User: The target is a STAS domain-containing protein from Oxalobacteraceae: MTMAIQDGTLACAGALTVEEAETLLQMIQTDGVVAVDLAGCEQVHAACLQVLMAARLPIAGWPLNNELARWLRAALHFQGA

The starting antibody Fv, numbered sequentially along each chain, is: VH: QVQLQESGPGLVKPSETLSLTCTVSGFSVIFPSWHWVRQAPGKGLEWLGVIEGSGSTLYNTPFTSRLTISVDTSKNQFSLKLSSVTAADTAVYYCARLLFQALDHWGQGTLVTVSS VL: EIVLTQSPDFQSVTPKEKVTITCRASQSIGDNLHWYQQKPDQSPKLLIKHASTLESGIPSRFSGSGSGTDFTLTINSLEAEDAATYYCQQEDYGRVTFGQGTKLEIK

This is the structural model for those sequences.
Amino acid sequence: MTMAIQDGTLACAGALTVEEAETLLQMIQTDGVVAVDLAGCEQVHAACLQVLMAARLPIAGWPLNNELARWLRAALHFQGA
Amino acid sequence: QVQLQESGPGLVKPSETLSLTCTVSGFSVIFPSWHWVRQAPGKGLEWLGVIEGSGSTLYNTPFTSRLTISVDTSKNQFSLKLSSVTAADTAVYYCARLLFQALDHWGQGTLVTVSS
Amino acid sequence: EIVLTQSPDFQSVTPKEKVTITCRASQSIGDNLHWYQQKPDQSPKLLIKHASTLESGIPSRFSGSGSGTDFTLTINSLEAEDAATYYCQQEDYGRVTFGQGTKLEIK
């Protein structure tokens, strides 16, 4: 799993497993982060999803996998414009 | 700043394969989704397809049999191949980044002419 | 597939006047509608995202409104540099579609 912050967006690529939940939280709490990009994600563990839900940041991108994207949009709908 | 630049041959013979590369700078190609859009002379914008950091692709329906989009993470590039071209494929080809469901960064575009 | 239909296809306009361009979606898309300006021989430029959010650096004379199926781009007090073709766009689970475009020319 790779995470990077650029232009105020935390971009995630690969798998957000339970082991990434603490790192994800720390990255989200970095000054200047105002959005999260999930387009590069292949899977999202429930622990990471809970971190994203609590952060309430706008979601800049969604995965192409329809099942994953529908699940994420349902859980994060209050953040998607 | 994120910048995108299309490159490739400007002239392609009918029945051959159109091949273009988009070089991305200022951002890693593995994170957001990357799109190809074209515009025939005097016509509107036509979406061709998308590739995302996972390597997953989605193509506009008319192009599913002819279009391949790929990514080269070592060069920070993504590419387009369109096989069996005809004069109808003459267009300006753009690469673009999608963020917040909008195409916020575009390459300058490259004209590809299909002519014998 | 979601179809976006713009109106009008072409409009000849006078500087300083208010211009309204519409985009209609074939089904509800919420506020997932974005507007682009394309000047001759240039790449499209994002003006407005999510129906009404003005992109950074875009003059305040541009505004957008609407939700669901009916959307409007408004140019308040048109300037000569606004002569261009305007496109609406949506994205649905990776698939992008554009309206057919609206060309504005200055009288």

Advisor: All structures and binding changes described here are computed predictions, unconfirmed by measurement.

User: What does heavy Phe31→Tyr do?

Advisor: The phenylalanine, in CDR-H1, rests against target Thr2, Ala4, Ala11, Cys12 and Ala13. With tyrosine, predicted binding is greatly reduced, and no reliable pose emerges. This largely nonpolar patch may have no room for the hydroxyl.

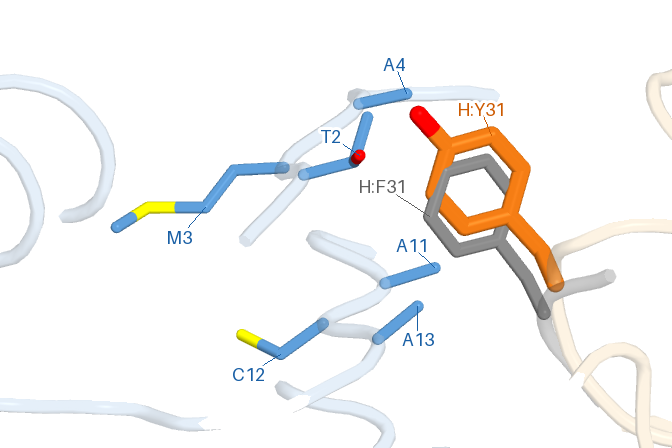
Heavy Phe31→Tyr by target Thr2, Ala4 and Ala11, with the old side chain gray, the new one orange and target residues blue. In every panel, a dashed line is a polar contact in that particular model; the description keeps to bonds found in a majority of the models.

User: What about heavy Phe31→Gly with heavy Ser56→Phe?

Advisor: Heavy Phe31 covers that same patch, while heavy Ser56 grazes target Leu64. Predicted binding is sharply reduced, and the antibody cannot be placed with confidence. Losing the ring is a plausible cause, though neither replacement is tested alone.

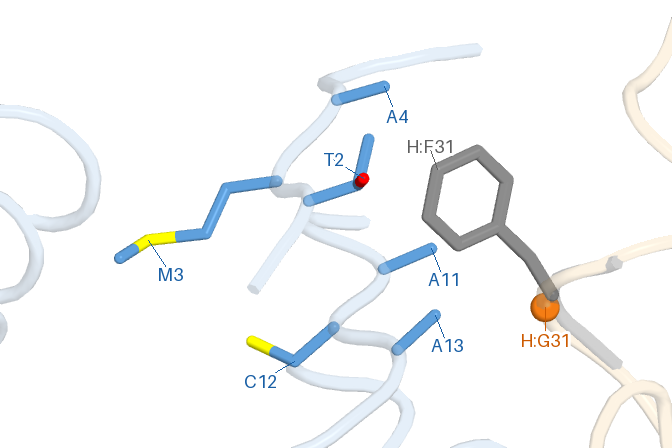
Heavy Phe31→Gly, laid onto the earlier pose, near target Ala4, Ala11 and Ala13.

User: And heavy Ile30→Glu with heavy Phe100→Ser?

Advisor: The isoleucine brushes target Ala13 and Gly40. The phenylalanine, in CDR-H3, lies against target Ala35, Ile59 and Ala60, sharing a backbone hydrogen bond with the last. Predicted binding is essentially unchanged, so the starting design remains the template, the best so far on which replacements are made.

The pose shifts: heavy Ser100 hydrogen-bonds to target Thr9, heavy Phe31 reaches target Met3, and heavy Pro32 meets target Asp37 and Ala39. These gains may offset contacts lost at target Gln6, Ala60 and Leu64.

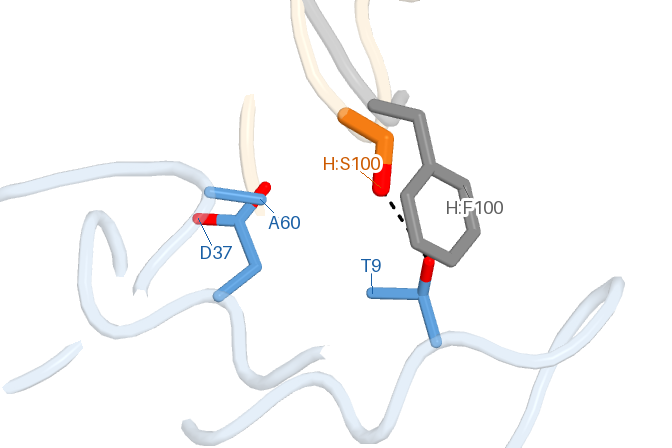
Heavy Phe100→Ser near target Thr9, Asp37 and Ala60, with the old binder laid onto the new pose.

User: How do heavy Ser33→Thr and heavy Leu99→Phe fare together?

Advisor: The serine only skims target Ala39, and the leucine sits against target Ala60. Predicted binding is improved, and this design becomes the template. Heavy Thr33 now contacts target Leu64, while heavy Phe99 spans target Thr9 and Ala60. The added methyl and the ring probably fill space better, but their contributions cannot be separated.

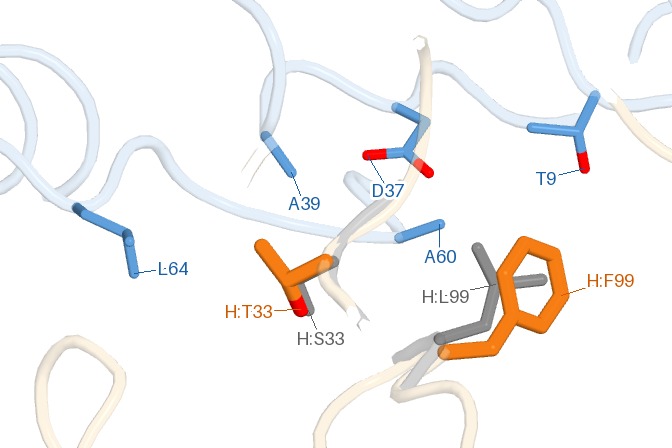
Heavy Leu99→Phe and heavy Ser33→Thr among target Thr9, Ala39, Ala60 and Leu64.

User: What happens with light Tyr93→Glu?

Advisor: This CDR-L3 tyrosine lies along a target helix, on Ala69, Arg70 and Arg73. The replacement reduces predicted binding. Glutamate merely brushes target Asn66, and light Glu91 loses its salt bridge to target Arg73. A complementary charge apparently cannot substitute for a broad ring against these arginines.

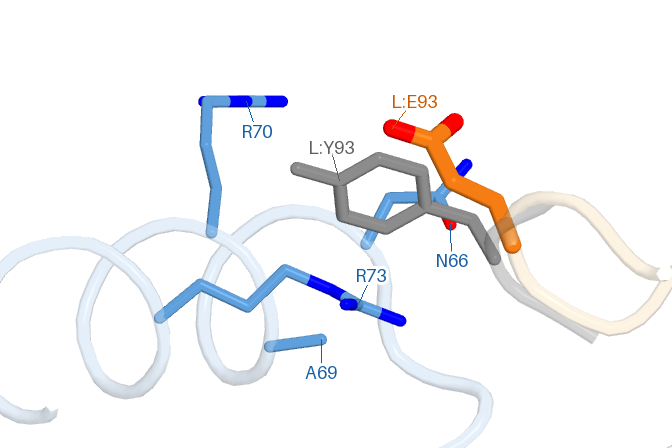
Light Tyr93→Glu beside target Asn66, Ala69, Arg70 and Arg73.

User: And heavy Gly26→Thr with heavy Thr33→Trp?

Advisor: The glycine's backbone hydrogen-bonds to target Gln6, and heavy Thr33 touches target Leu64. Predicted binding is greatly reduced, with no dependable pose. Tryptophan may be too bulky, or the loop may need glycine's flexibility.

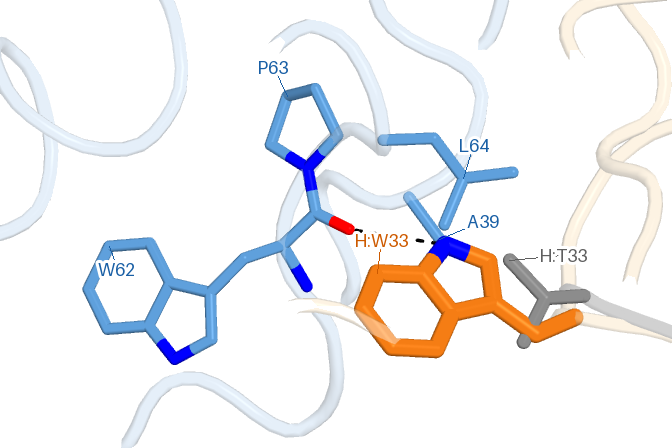
Heavy Thr33→Trp near target Ala39, Trp62 and Leu64.

User: What about heavy Pro32→Ser, heavy Ser56→Asp and light Gly30→Asp?

Advisor: The proline grazes target Asp37 and Ala39, the serine grazes target Leu64, and the glycine has no consistent contact. Predicted binding is greatly improved, making this design the template.

Heavy Ser32 hydrogen-bonds to target Asp37, and heavy Ile30 settles against target Ala13. Neither new aspartate adds a contact. Offering the target's carboxylate a hydroxyl is a plausible explanation, although that replacement is not isolated.

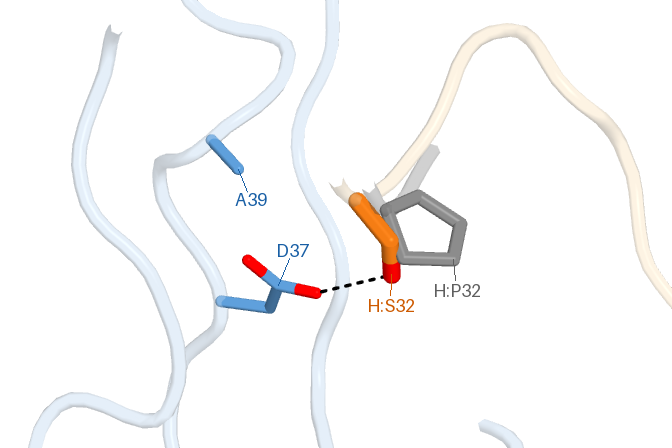
Heavy Pro32→Ser beside target Asp37 and Ala39.

User: What does heavy Phe31→Leu do?

Advisor: The ring covers the target strands at Thr2, Ala4 and Ala11 through Ala13. With leucine, predicted binding is reduced. It holds only target Ala11, and heavy Ser32 loses its bond to target Asp37. Being hydrophobic seems insufficient without phenylalanine's flat reach.

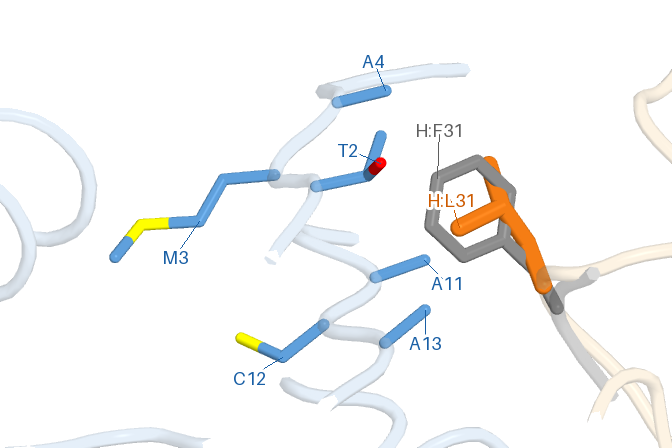
Heavy Phe31→Leu by target Thr2, Ala4, Ala11 and Ala13.

User: How about heavy Thr33→Trp alone?

Advisor: The threonine leans on target Leu64. Predicted binding is strongly reduced. Yet tryptophan touches target Ala39, Trp62 and Leu64 and hydrogen-bonds to the target Trp62 backbone, while further bonds form nearby. The contacts do not explain the result, though fitting so large a ring may impose strain.

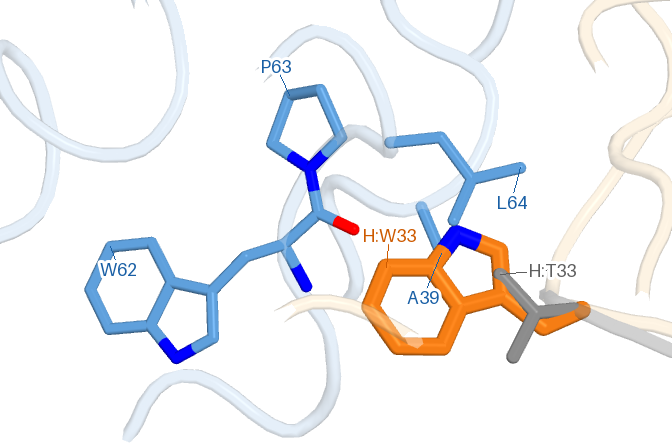
Heavy Thr33→Trp with target Ala39, Trp62, Pro63 and Leu64.

User: And heavy Phe100→Leu with heavy Gln101→Ser?

Advisor: In the template, the phenylalanine contacts target Ala35, Pro58, Ile59 and Ala60, and the glutamine skims target Ala60 and Arg73. This pair greatly reduces predicted binding. Leucine keeps only the packing and backbone bond with target Ala60, which serine just brushes. Lost ring coverage may matter, but the earlier design with heavy Ser100 holds level in a shifted pose, so the glutamine's loss could also contribute.

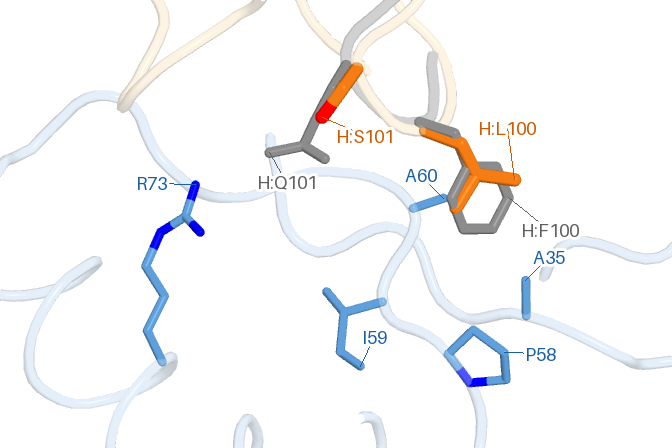
Heavy Phe100→Leu and heavy Gln101→Ser near target Ala35, Ile59, Ala60 and Arg73.

User: What comes of heavy Thr33→Tyr?

Advisor: Threonine's partner is again target Leu64. Predicted binding is sharply reduced. The tyrosine meets target Ala39, Gly61 and Leu64 and bonds to the target Trp62 backbone, but light Tyr93 loses target Ala69 and Arg70. As with tryptophan, bulk here probably disturbs the fit despite adding local contacts.

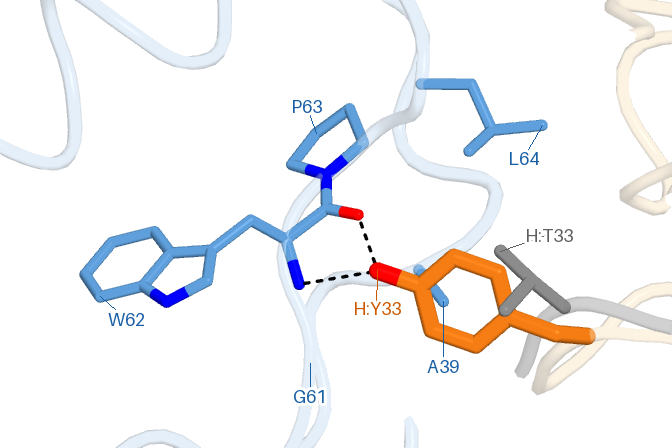
Heavy Thr33→Tyr among target Ala39, Gly61, Trp62 and Leu64.

User: What about heavy Phe31→Tyr, heavy Phe99→Ser and light Tyr93→Asp?

Advisor: These rings respectively cover the patch around target Ala11, target Thr9 and Ala60, and the helix around target Arg70. Predicted binding is greatly reduced, and no trustworthy pose results. Heavy Phe31→Tyr is damaging alone in the starting design and might suffice here.

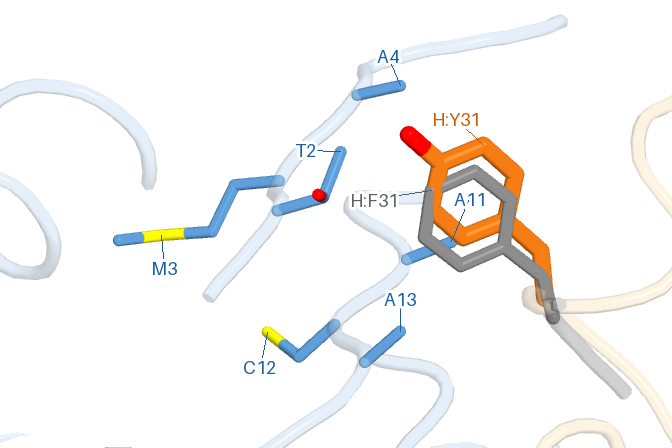
Heavy Phe31→Tyr, laid onto the earlier pose, by target Ala4, Ala11 and Cys12.

User: And heavy Phe99→Lys?

Advisor: The ring bridges target Thr9 and Ala60. Lysine leaves predicted binding greatly reduced, even though it touches both and hydrogen-bonds to target Thr9. The cost of partly burying a charge may outweigh that bond.

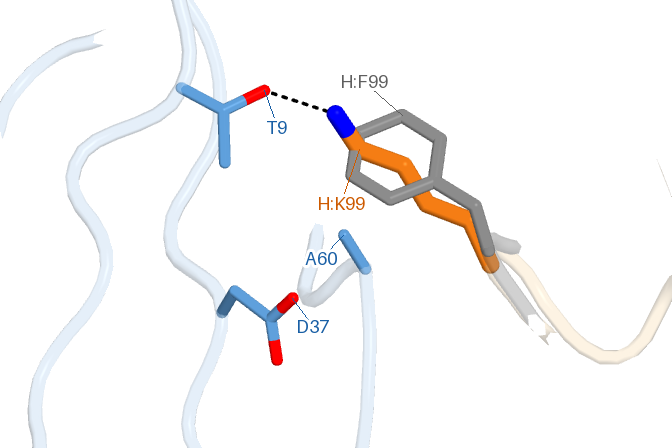
Heavy Phe99→Lys beside target Thr9, Asp37 and Ala60.

User: How does light Tyr93→Lys fare?

Advisor: The tyrosine rests on target Ala69, Arg70 and Arg73. Predicted binding is strongly reduced. Lysine scarcely reaches target Arg73, so the ring's packing is gone, and repulsion from the arginines could explain why it fares worse than glutamate.

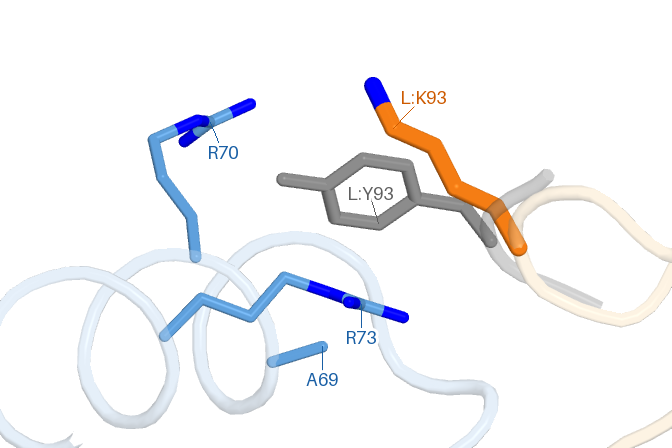
Light Tyr93→Lys near target Ala69, Arg70 and Arg73.

User: What does the reversal heavy Asp56→Ser do?

Advisor: The aspartate makes only glancing contact with target Leu64. Predicted binding is about unchanged, and the template keeps aspartate. Serine's contact is just as faint, suggesting that this position contributes little to the earlier triple replacement's gain.

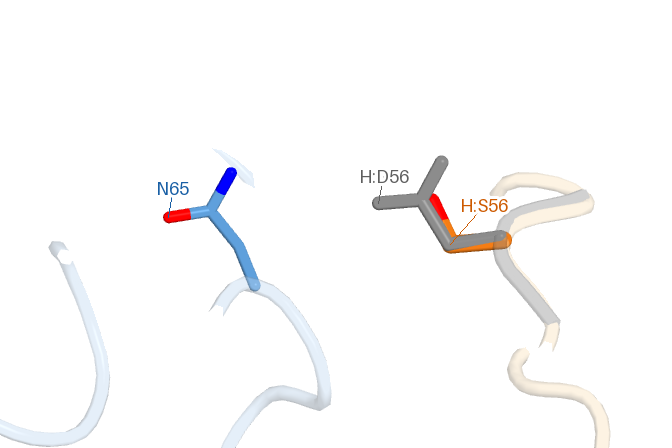
Heavy Asp56→Ser near target Asn65.

User: And heavy Glu52→Ser?

Advisor: This CDR-H2 glutamate lies against target Leu64 and hydrogen-bonds to its backbone. Predicted binding is improved, and the design becomes the template. Serine still touches target Leu64, heavy Asp56 closes onto it too, and heavy Phe31 gains target Met3. A small neutral residue may allow a closer fit at a lower cost in shedding water. Heavy Ser32 loses its bond to target Asp37, so that bond appears dispensable.

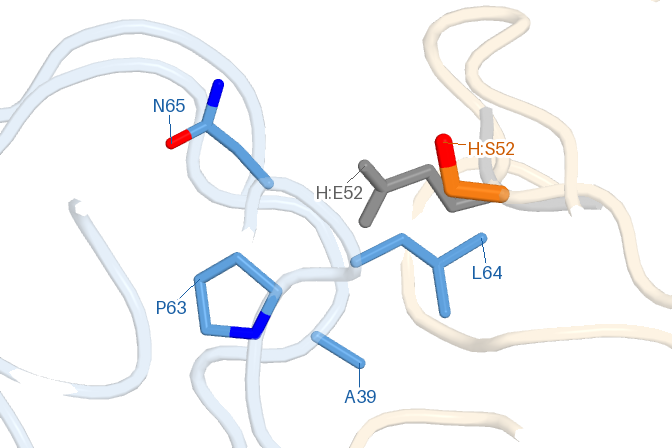
Heavy Glu52→Ser by target Pro63, Leu64 and Asn65.

User: What about heavy Thr33→Phe, heavy Ser52→Ile and heavy Ser54→Arg?

Advisor: The first two positions contact target Leu64, and the third target Glu42. Predicted binding is greatly reduced, with no reliable placement. Crowding near target Leu64 would fit the other designs with rings at heavy position 33, but no single replacement can be blamed.

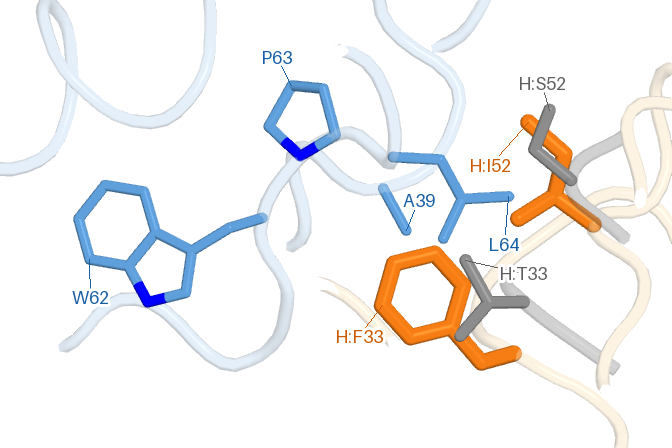
Heavy Thr33→Phe and heavy Ser52→Ile near target Ala39, Trp62 and Leu64.

User: Which design is best overall?

Advisor: It carries heavy Pro32→Ser, Ser33→Thr, Glu52→Ser, Ser56→Asp and Leu99→Phe, plus light Gly30→Asp. Its interface is confidently modelled, and predicted binding is greatly improved over the start.

Its sequence is: VH: QVQLQESGPGLVKPSETLSLTCTVSGFSVIFSTWHWVRQAPGKGLEWLGVISGSGDTLYNTPFTSRLTISVDTSKNQFSLKLSSVTAADTAVYYCARLFFQALDHWGQGTLVTVSS VL: EIVLTQSPDFQSVTPKEKVTITCRASQSIDDNLHWYQQKPDQSPKLLIKHASTLESGIPSRFSGSGSGTDFTLTINSLEAEDAATYYCQQEDYGRVTFGQGTKLEIK

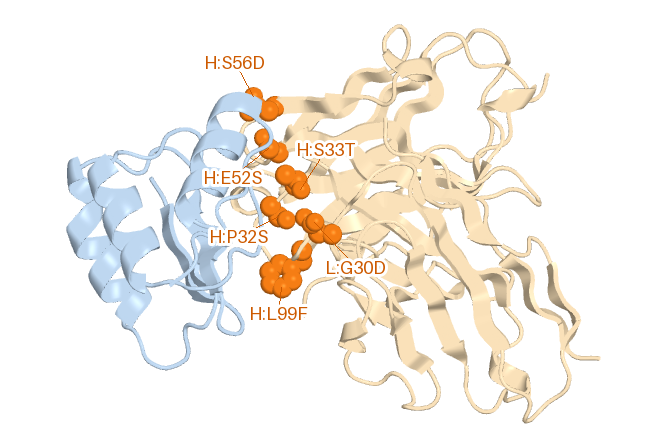
The final complex, with the target pale blue, the binder pale orange and side chains that differ from the start as orange spheres.

User: What does this target want from a binder?

Advisor: The predictions favor aromatic rings on separate patches: heavy Phe31 on the strands around target Ala4 and Ala11, heavy Phe99 and Phe100 around target Ala60, and light Tyr93 against target Arg70 and Arg73. The case for heavy Phe100 is less firm, since it is never replaced alone. Backbone hydrogen bonds to target Gln6 and Ala60 persist in the best design.

Between these patches they favor small neutral side chains, with heavy Thr33 and Ser52 against target Leu64 and probably serine at heavy position 32. Heavy position 56 accepts serine or aspartate.

They disfavor tyrosine or leucine at heavy position 31, rings at heavy position 33, lysine at heavy position 99, and either charge at light position 93. Extra contacts or hydrogen bonds do not appear to compensate for misplaced bulk or charge.